# Editing a minibinder against a bacterial macro domain-containing protein

The target is a bacterial macro domain-containing protein.

Target sequence: MHIEKLEPGEVFVFGANATGAHGAGAARTAYEKFGAVWGQGNGLQGQSYGIDTMSGREVMAREVDVFLDFARQHPELTFLVTPIGCGIAGYTPAEVAPLFGDVPENVVLPEQFTEVLGD

Starting binder sequence: QLSDEELYKLFFDEKGNFAPKKFDAKTATRAQMIEVYNFASSPGLTDEQAKALFDLIDEWLDLN

Here is the predicted structure of the unmutated complex.
Amino acid sequence: MHIEKLEPGEVFVFGANATGAHGAGAARTAYEKFGAVWGQGNGLQGQSYGIDTMSGREVMAREVDVFLDFARQHPELTFLVTPIGCGIAGYTPAEVAPLFGDVPENVVLPEQFTEVLGD
Amino acid sequence: QLSDEELYKLFFDEKGNFAPKKFDAKTATRAQMIEVYNFASSPGLTDEQAKALFDLIDEWLDLN
Repeated sequence: MHIEKLEPGEVFVFGANATGAHGAGAARTAYEKFGAVWGQGNGLQGQSYGIDTMSGREVMAREVDVFLDFARQHPELTFLVTPIGCGIAGYTPAEVAPLFGDVPENVVLPEQFTEVLGD
Repeated sequence: QLSDEELYKLFFDEKGNFAPKKFDAKTATRAQMIEVYNFASSPGLTDEQAKALFDLIDEWLDLN
């Protein structure tokens, strides 16, 4: 699944770093196309949402939990999740997908994660 | 493992232009690319310098 355009109300969820240097991978796409803010690490930015995948597994797990709580508070939005953590950060889908165990209806997981979860 | 000064000298010449020495994205390990990524994300580089490093990281991602 390649996310090339967003409809209104869709949010591109990408793997970020703590400094908000959105220079490569999905972060570069978010910066160039979907309103990510250079210098902002995590959270909602334009039509994108950053999850810090570069500061270790524990930080990533907490950032996913924060993201899921944010998504539950915004049922009017649809969150399109990329395979976060699986690029430069080097996690496998088997390592990341379990962090998305109980997702609300407005969170759309990538095929790489749904395959692991048996969806 | 390499300092920011050592990484700078690896990728930029004395004028600050991108001139990588003995670095090949085709053979780089993930550990090496994480070091480059963290350096590219750090302060102290010009926008042009950071972009050159991020372009190298994207090249590596396309190969791996």

All structures and binding changes here are computed predictions, and none is confirmed by measurement.

## Step 1: K51E and F54K

On the binder's third helix, K51 sits near the like-charged target R28, and F54 rests against target A21, G23 and W38. Is the variant predicted to be better, worse or tied?

Far worse, so the starting design remains the running best. No reliable binding pose emerges. Putting a charge on F54's nonpolar patch may outweigh any relief from repulsion, though the edits are not separated.

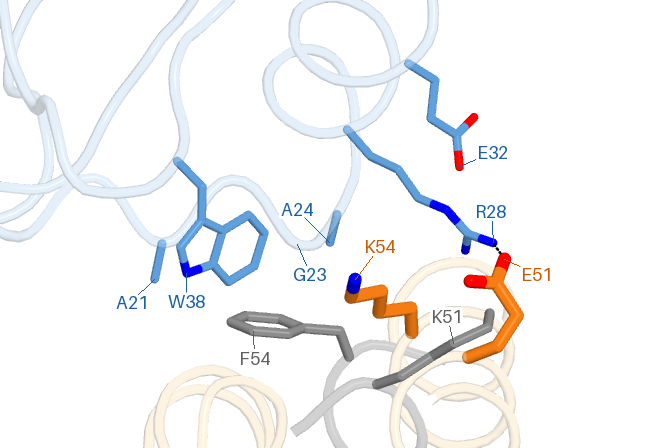
F54K and K51E near target A21, G23, R28 and W38, with old side chains gray, new ones orange and target residues blue. In every panel, a dashed line is a polar contact in that particular model; some don't hold up in repeat predictions, and the text doesn't count them.

## Step 2: R30K and I34S

On the second helix, binder R30 hydrogen-bonds to the backbone of target G87 and I88 and touches G90, while binder I34 leans on target I88. Which way does predicted affinity shift?

Sharply downward. K30 keeps only the G90 contact, and S34 merely grazes the target. Lysine probably cannot reproduce arginine's multiple hydrogen bonds, and serine offers little surface.

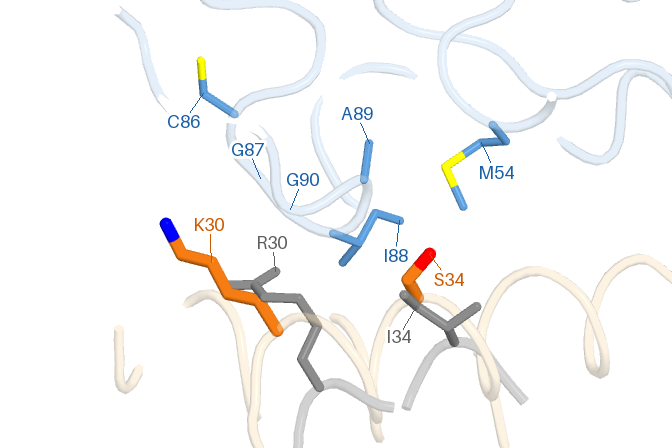
R30K and I34S beside target G87, I88, A89 and G90.

## Step 3: Y37F and D58N

Binder Y37, on the second helix, hydrogen-bonds to target N17 and touches M54 and I88. Binder D58, on the third, touches target A24, hydrogen-bonds to the G25 backbone and forms a salt bridge with R28. Do these edits strengthen binding?

No, predicted binding weakens. F37 loses the hydrogen bond and the target M54 contact. N58 bonds to the backbone of target G23 and G25 but forms no salt bridge. The missing hydroxyl and charge could both matter.

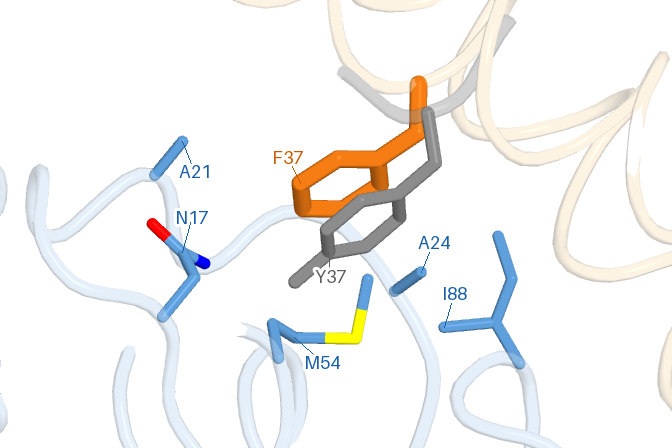
Y37F among target N17, M54 and I88.

## Step 4: Y8R

Binder Y8, on the first helix, has no stable contact with the target. What does arginine here do to affinity?

Nothing meaningful; predicted affinity holds steady. R8 also stays clear of the target, which likely explains the tie. The edit is not kept.

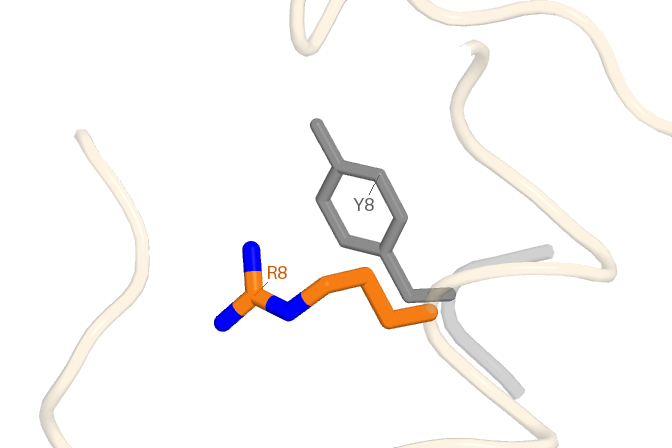
Y8R, with no target residue close enough to draw.

## Step 5: R30E and Y37W

Binder R30 holds the backbone of target G87 and I88, and binder Y37 bonds to target N17. Do these edits undermine what the running best does well?

Yes, severely in the prediction, which finds no dependable pose. Glutamate cannot donate arginine's hydrogen bonds, and tryptophan is bulkier than tyrosine and lacks its hydroxyl. Either could be responsible.

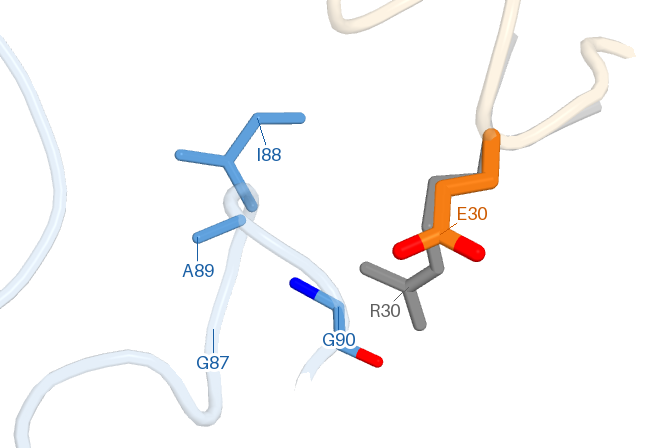
R30E near target G87, I88 and G90, with the variant laid onto the earlier design's pose.

## Step 6: I57V

Binder I57, on the third helix, lies against target A24. Would you call valine better, worse or a tie?

Better, by prediction, and I57V joins the running best. V57 keeps target A24 and also meets I88. The smaller nonpolar side chain may let the helix settle more snugly against both.

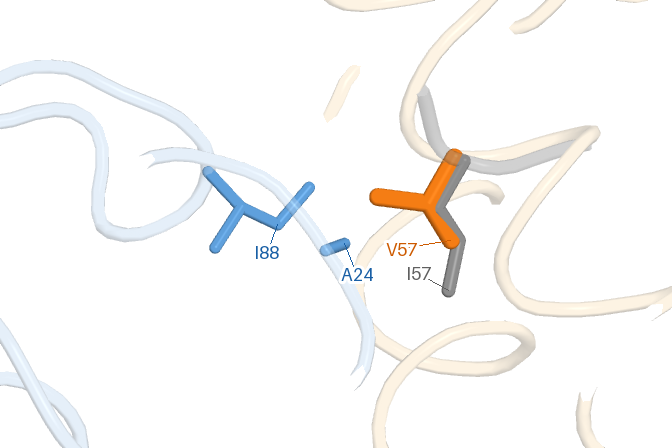
I57V beside target A24 and I88.

## Step 7: R30K and Y37Q

Binder R30 bonds to the backbone of target G87 and I88, while binder Y37 spans target N17, M54 and I88. In which direction does affinity move?

Predicted affinity falls steeply, and the binder's placement becomes uncertain. Both replacements can form hydrogen bonds, but they probably lack the geometry of arginine's branched tip and tyrosine's ring.

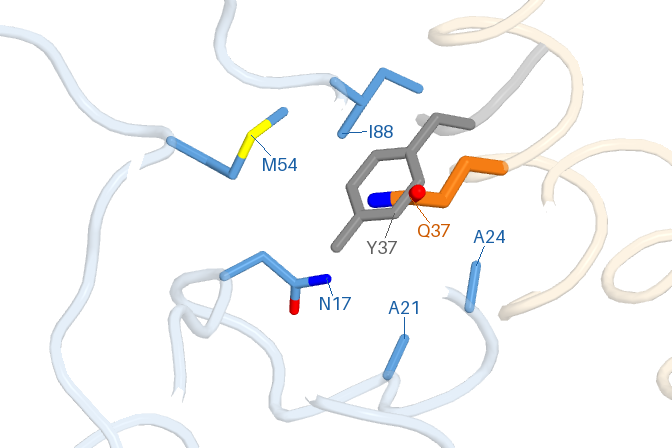
Y37Q near target N17, M54 and I88.

## Step 8: N38M and D58Y

Binder N38, on the second helix, only brushes target M54. Binder D58 engages target A24, G25 and R28. Does this pair tighten binding?

No, predicted binding is much weaker. M38 still only brushes target M54. Y58 lies against target R28 without the salt bridge or backbone hydrogen bond, a plausible source of the loss.

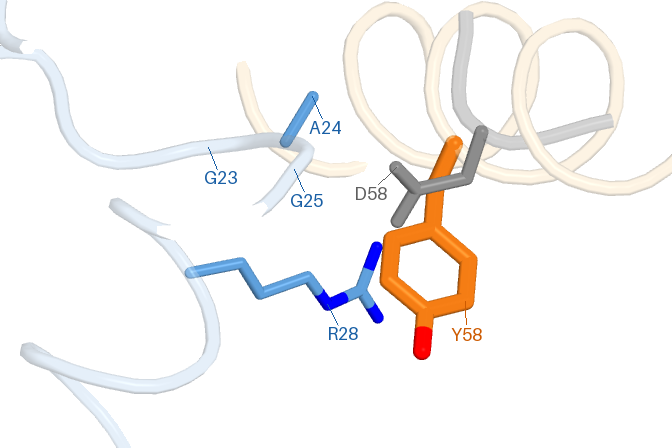
D58Y near target A24, G25 and R28.

## Step 9: F54L and D58E

Binder F54 contacts target G23 and W38, and binder D58 links target G25 and R28. What do these chemically conservative edits do to affinity?

They lower predicted affinity greatly, leaving no trustworthy pose. Leucine stays nonpolar and glutamate stays acidic, so shape or reach probably matters at one or both positions.

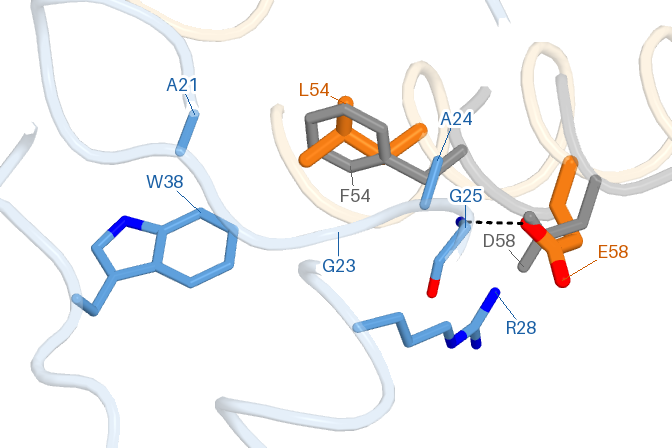
F54L and D58E near target G23, G25, R28 and W38.

## Step 10: R30K and D58N

Binder R30 bonds to the backbone of target G87 and I88, and binder D58 pairs with target R28. Do these edits erode the running best's strengths?

Yes, predicted binding declines. K30 just skims target G90, while N58 again makes backbone hydrogen bonds but no salt bridge. Each edit removes a polar link, so the cost may be shared.

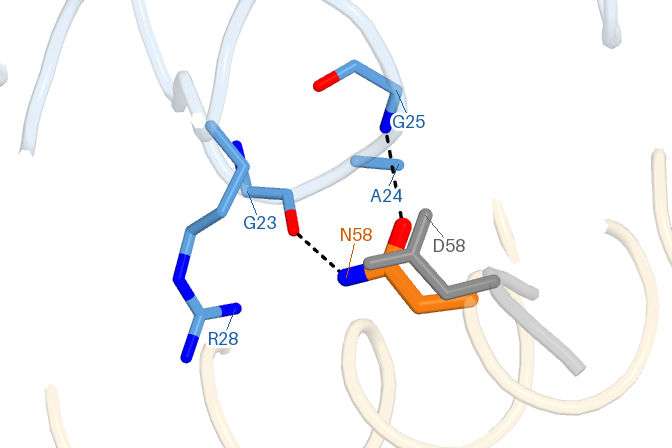
D58N beside target G23, A24, G25 and R28.

## Step 11: D58L

Binder D58 touches target A24 and makes polar links to G25 and R28. Does leucine come out better, worse or tied?

Far worse in the prediction. L58 keeps only target A24, and binder V57 loses its own contact there. This single edit suggests that nonpolar contact cannot replace aspartate's hydrogen bond and salt bridge.

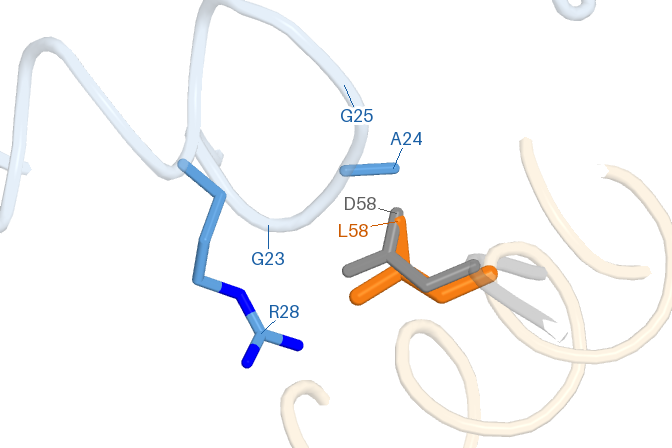
D58L beside target A24, G25 and R28.

## Step 12: D55E

Binder D55, on the third helix, also forms a salt bridge with target R28. Which way does glutamate shift affinity?

Downward; predicted affinity drops. E55 hardly contacts target R28. The charge is unchanged, so the extra methylene probably carries the carboxylate out of position.

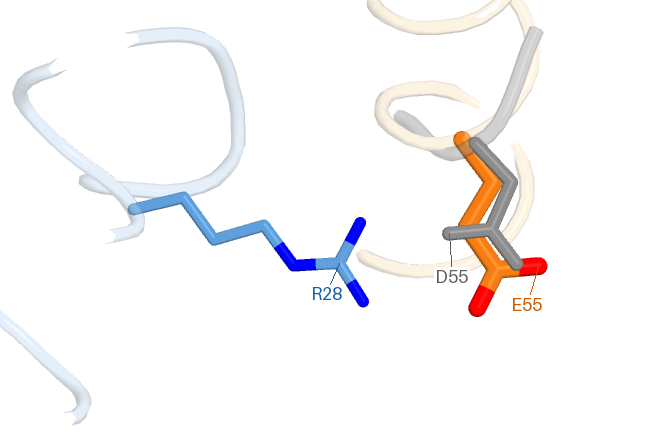
D55E near target R28.

## Step 13: Y37L and L61Q

Binder Y37 contacts target N17, M54 and I88. Binder L61, late in the third helix, rests on target G87 and I88. Do these edits strengthen binding?

No, predicted binding weakens greatly. L37 retains only target I88. Q61 gains a hydrogen bond to the target I88 backbone, but binder R30 loses its bond to target G87. The new bond apparently cannot repay these losses.

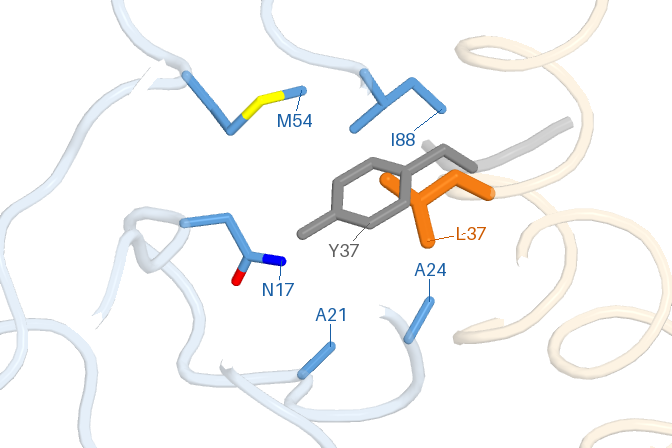
Y37L near target N17, M54 and I88.

## Step 14: I34K and D47K

Binder I34 leans on target I88, while binder D47, early in the third helix, has no lasting target contact. What do two lysines do to affinity?

They raise predicted affinity, and both enter the running best. K34 lies along target M54 and hydrogen-bonds to the A89 backbone. K47 hydrogen-bonds to target Y31 and touches W38. Binder K51 also meets target W38 and no longer crowds R28. Lysine's long nonpolar stem and polar tip seem to suit these sites, though neither edit can be credited alone.

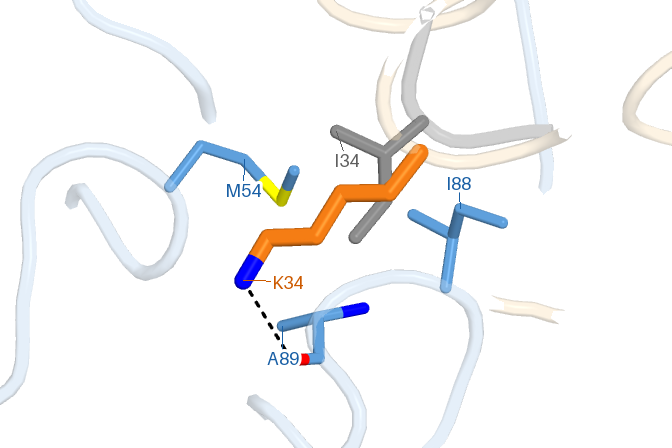
I34K beside target M54, I88 and A89.

## Step 15: M33Y and F54L

Binder M33, on the second helix, grazes target I88. Binder F54 now covers target A21, G23, A24 and W38. Do these edits undermine the running best?

Yes, predicted binding suffers greatly. Y33 still only grazes target I88, and L54 keeps all but target A24. The contact changes seem small for such a loss; leucine may fill the patch less well than a flat ring.

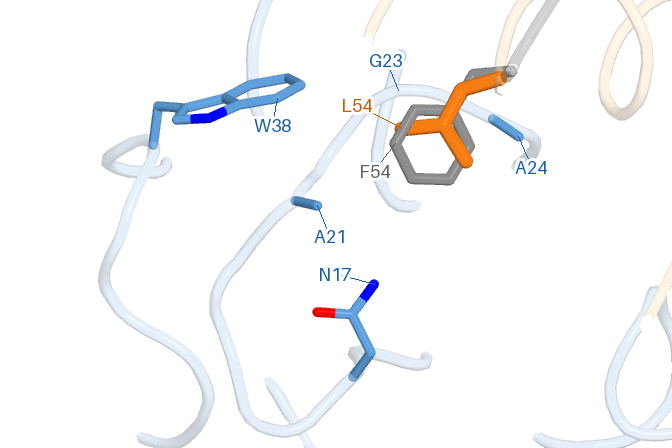
F54L among target A21, G23, A24 and W38.

## Step 16: K22N and L45V

Binder K22 and L45 sit in loops, neither in steady contact with the target. Is this variant better, worse or a tie?

Better, as computed, and both edits are carried forward. Neither new residue settles against the target, so the contacts do not explain the gain.

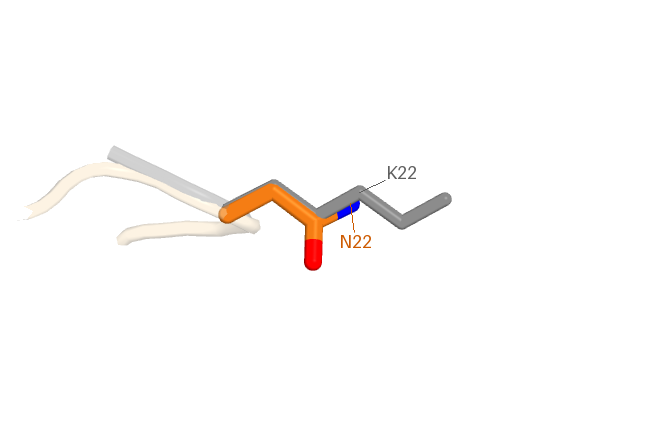
K22N, with no target residue near enough to show.

## Step 17: A40E and F54N

Binder A40, on the second helix, brushes target A21, while binder F54 covers target A21, G23, A24 and W38. Where does affinity go?

Far downward in the prediction. E40 makes only glancing contacts, and N54 keeps just target G23. Binder Y37 gains contacts nearby, but binder S41 loses its backbone hydrogen bond to target T19. A small polar residue probably leaves the ring's patch poorly filled, though A40E may contribute.

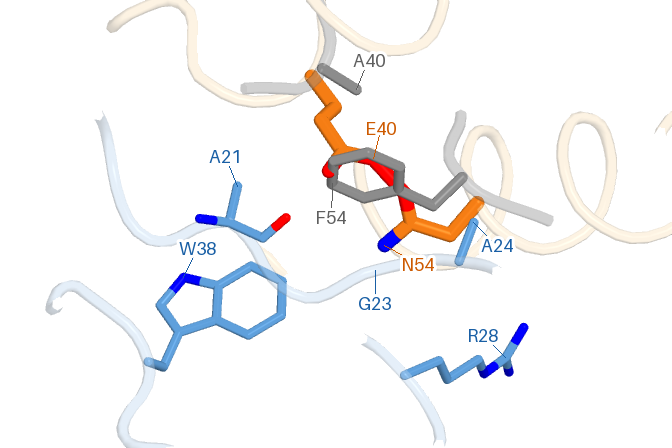
F54N and A40E near target A21, G23, A24 and W38.

## Step 18: K47E and D58K

Binder K47 contacts target Y31 and W38, and binder D58 links target G25 and R28. Does reversing both charges strengthen binding?

No, predicted binding gets weaker. E47 preserves both contacts, whereas K58 loses aspartate's links and brings a positive charge near target R28. Position 58 is therefore the likelier cause.

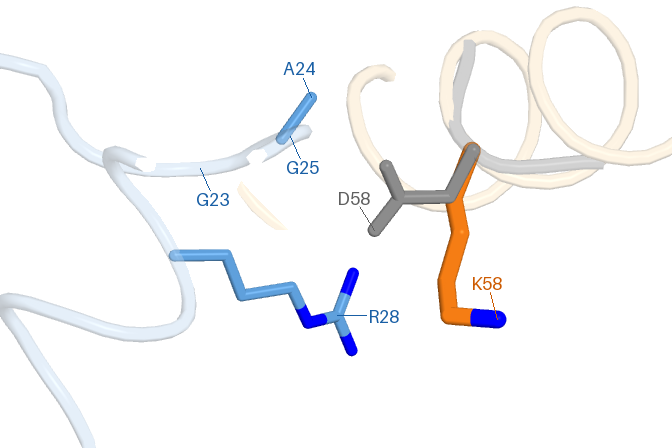
D58K near target A24, G25 and R28.

## Step 19: D58Y

Binder D58 still engages target A24, G25 and R28. What does tyrosine, this time alone, do to affinity?

It lowers predicted affinity. Y58 rests against target A24 and R28 but makes neither polar link, which likely explains the drop. The loss is milder than in step 8, but that variant also carried N38M and came from an earlier running best.

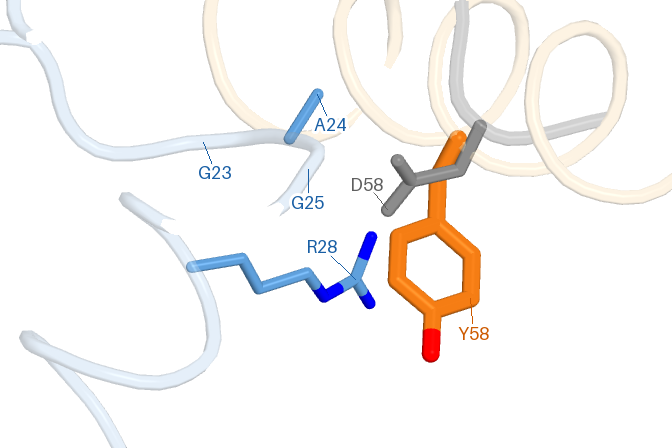
D58Y beside target A24, G25 and R28.

## What this target wants from a binder

The overall best design comes from step 16 and carries K22N, I34K, L45V, D47K and I57V. It is predicted to bind far better than the start, with a confidently modelled interface.

Final binder sequence: QLSDEELYKLFFDEKGNFAPKNFDAKTATRAQMKEVYNFASSPGVTKEQAKALFDLVDEWLDLN

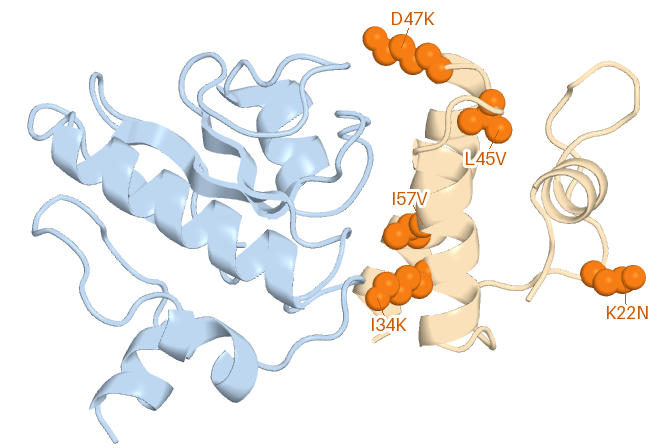
The whole final complex, with the target pale blue, the binder pale orange and side chains that differ from the start as orange spheres.

The predictions favor short acidic side chains at binder positions 55 and 58, both pairing with target R28, with D58 also bonding to the target G25 backbone. They favor arginine at binder position 30 for the target G87 backbone, tyrosine at 37 for target N17, M54 and I88, and phenylalanine at 54 for target A21, G23, A24 and W38. Those three preferences are less certain, since each position changes only alongside another.

Around this core, the modelled binder uses nonpolar V57, W60 and L61 against target A24, G87 and I88, and the S41 backbone against target T19. Long side chains with polar tips appear to suit binder positions 34 and 47, reaching target A89 and Y31.

The predictions argue against lengthening the aspartates, removing or reversing the charge at binder position 58, swapping R30 for lysine or glutamate, and replacing Y37 or F54. Even a chemically similar side chain can miss the shape and reach this target appears to require.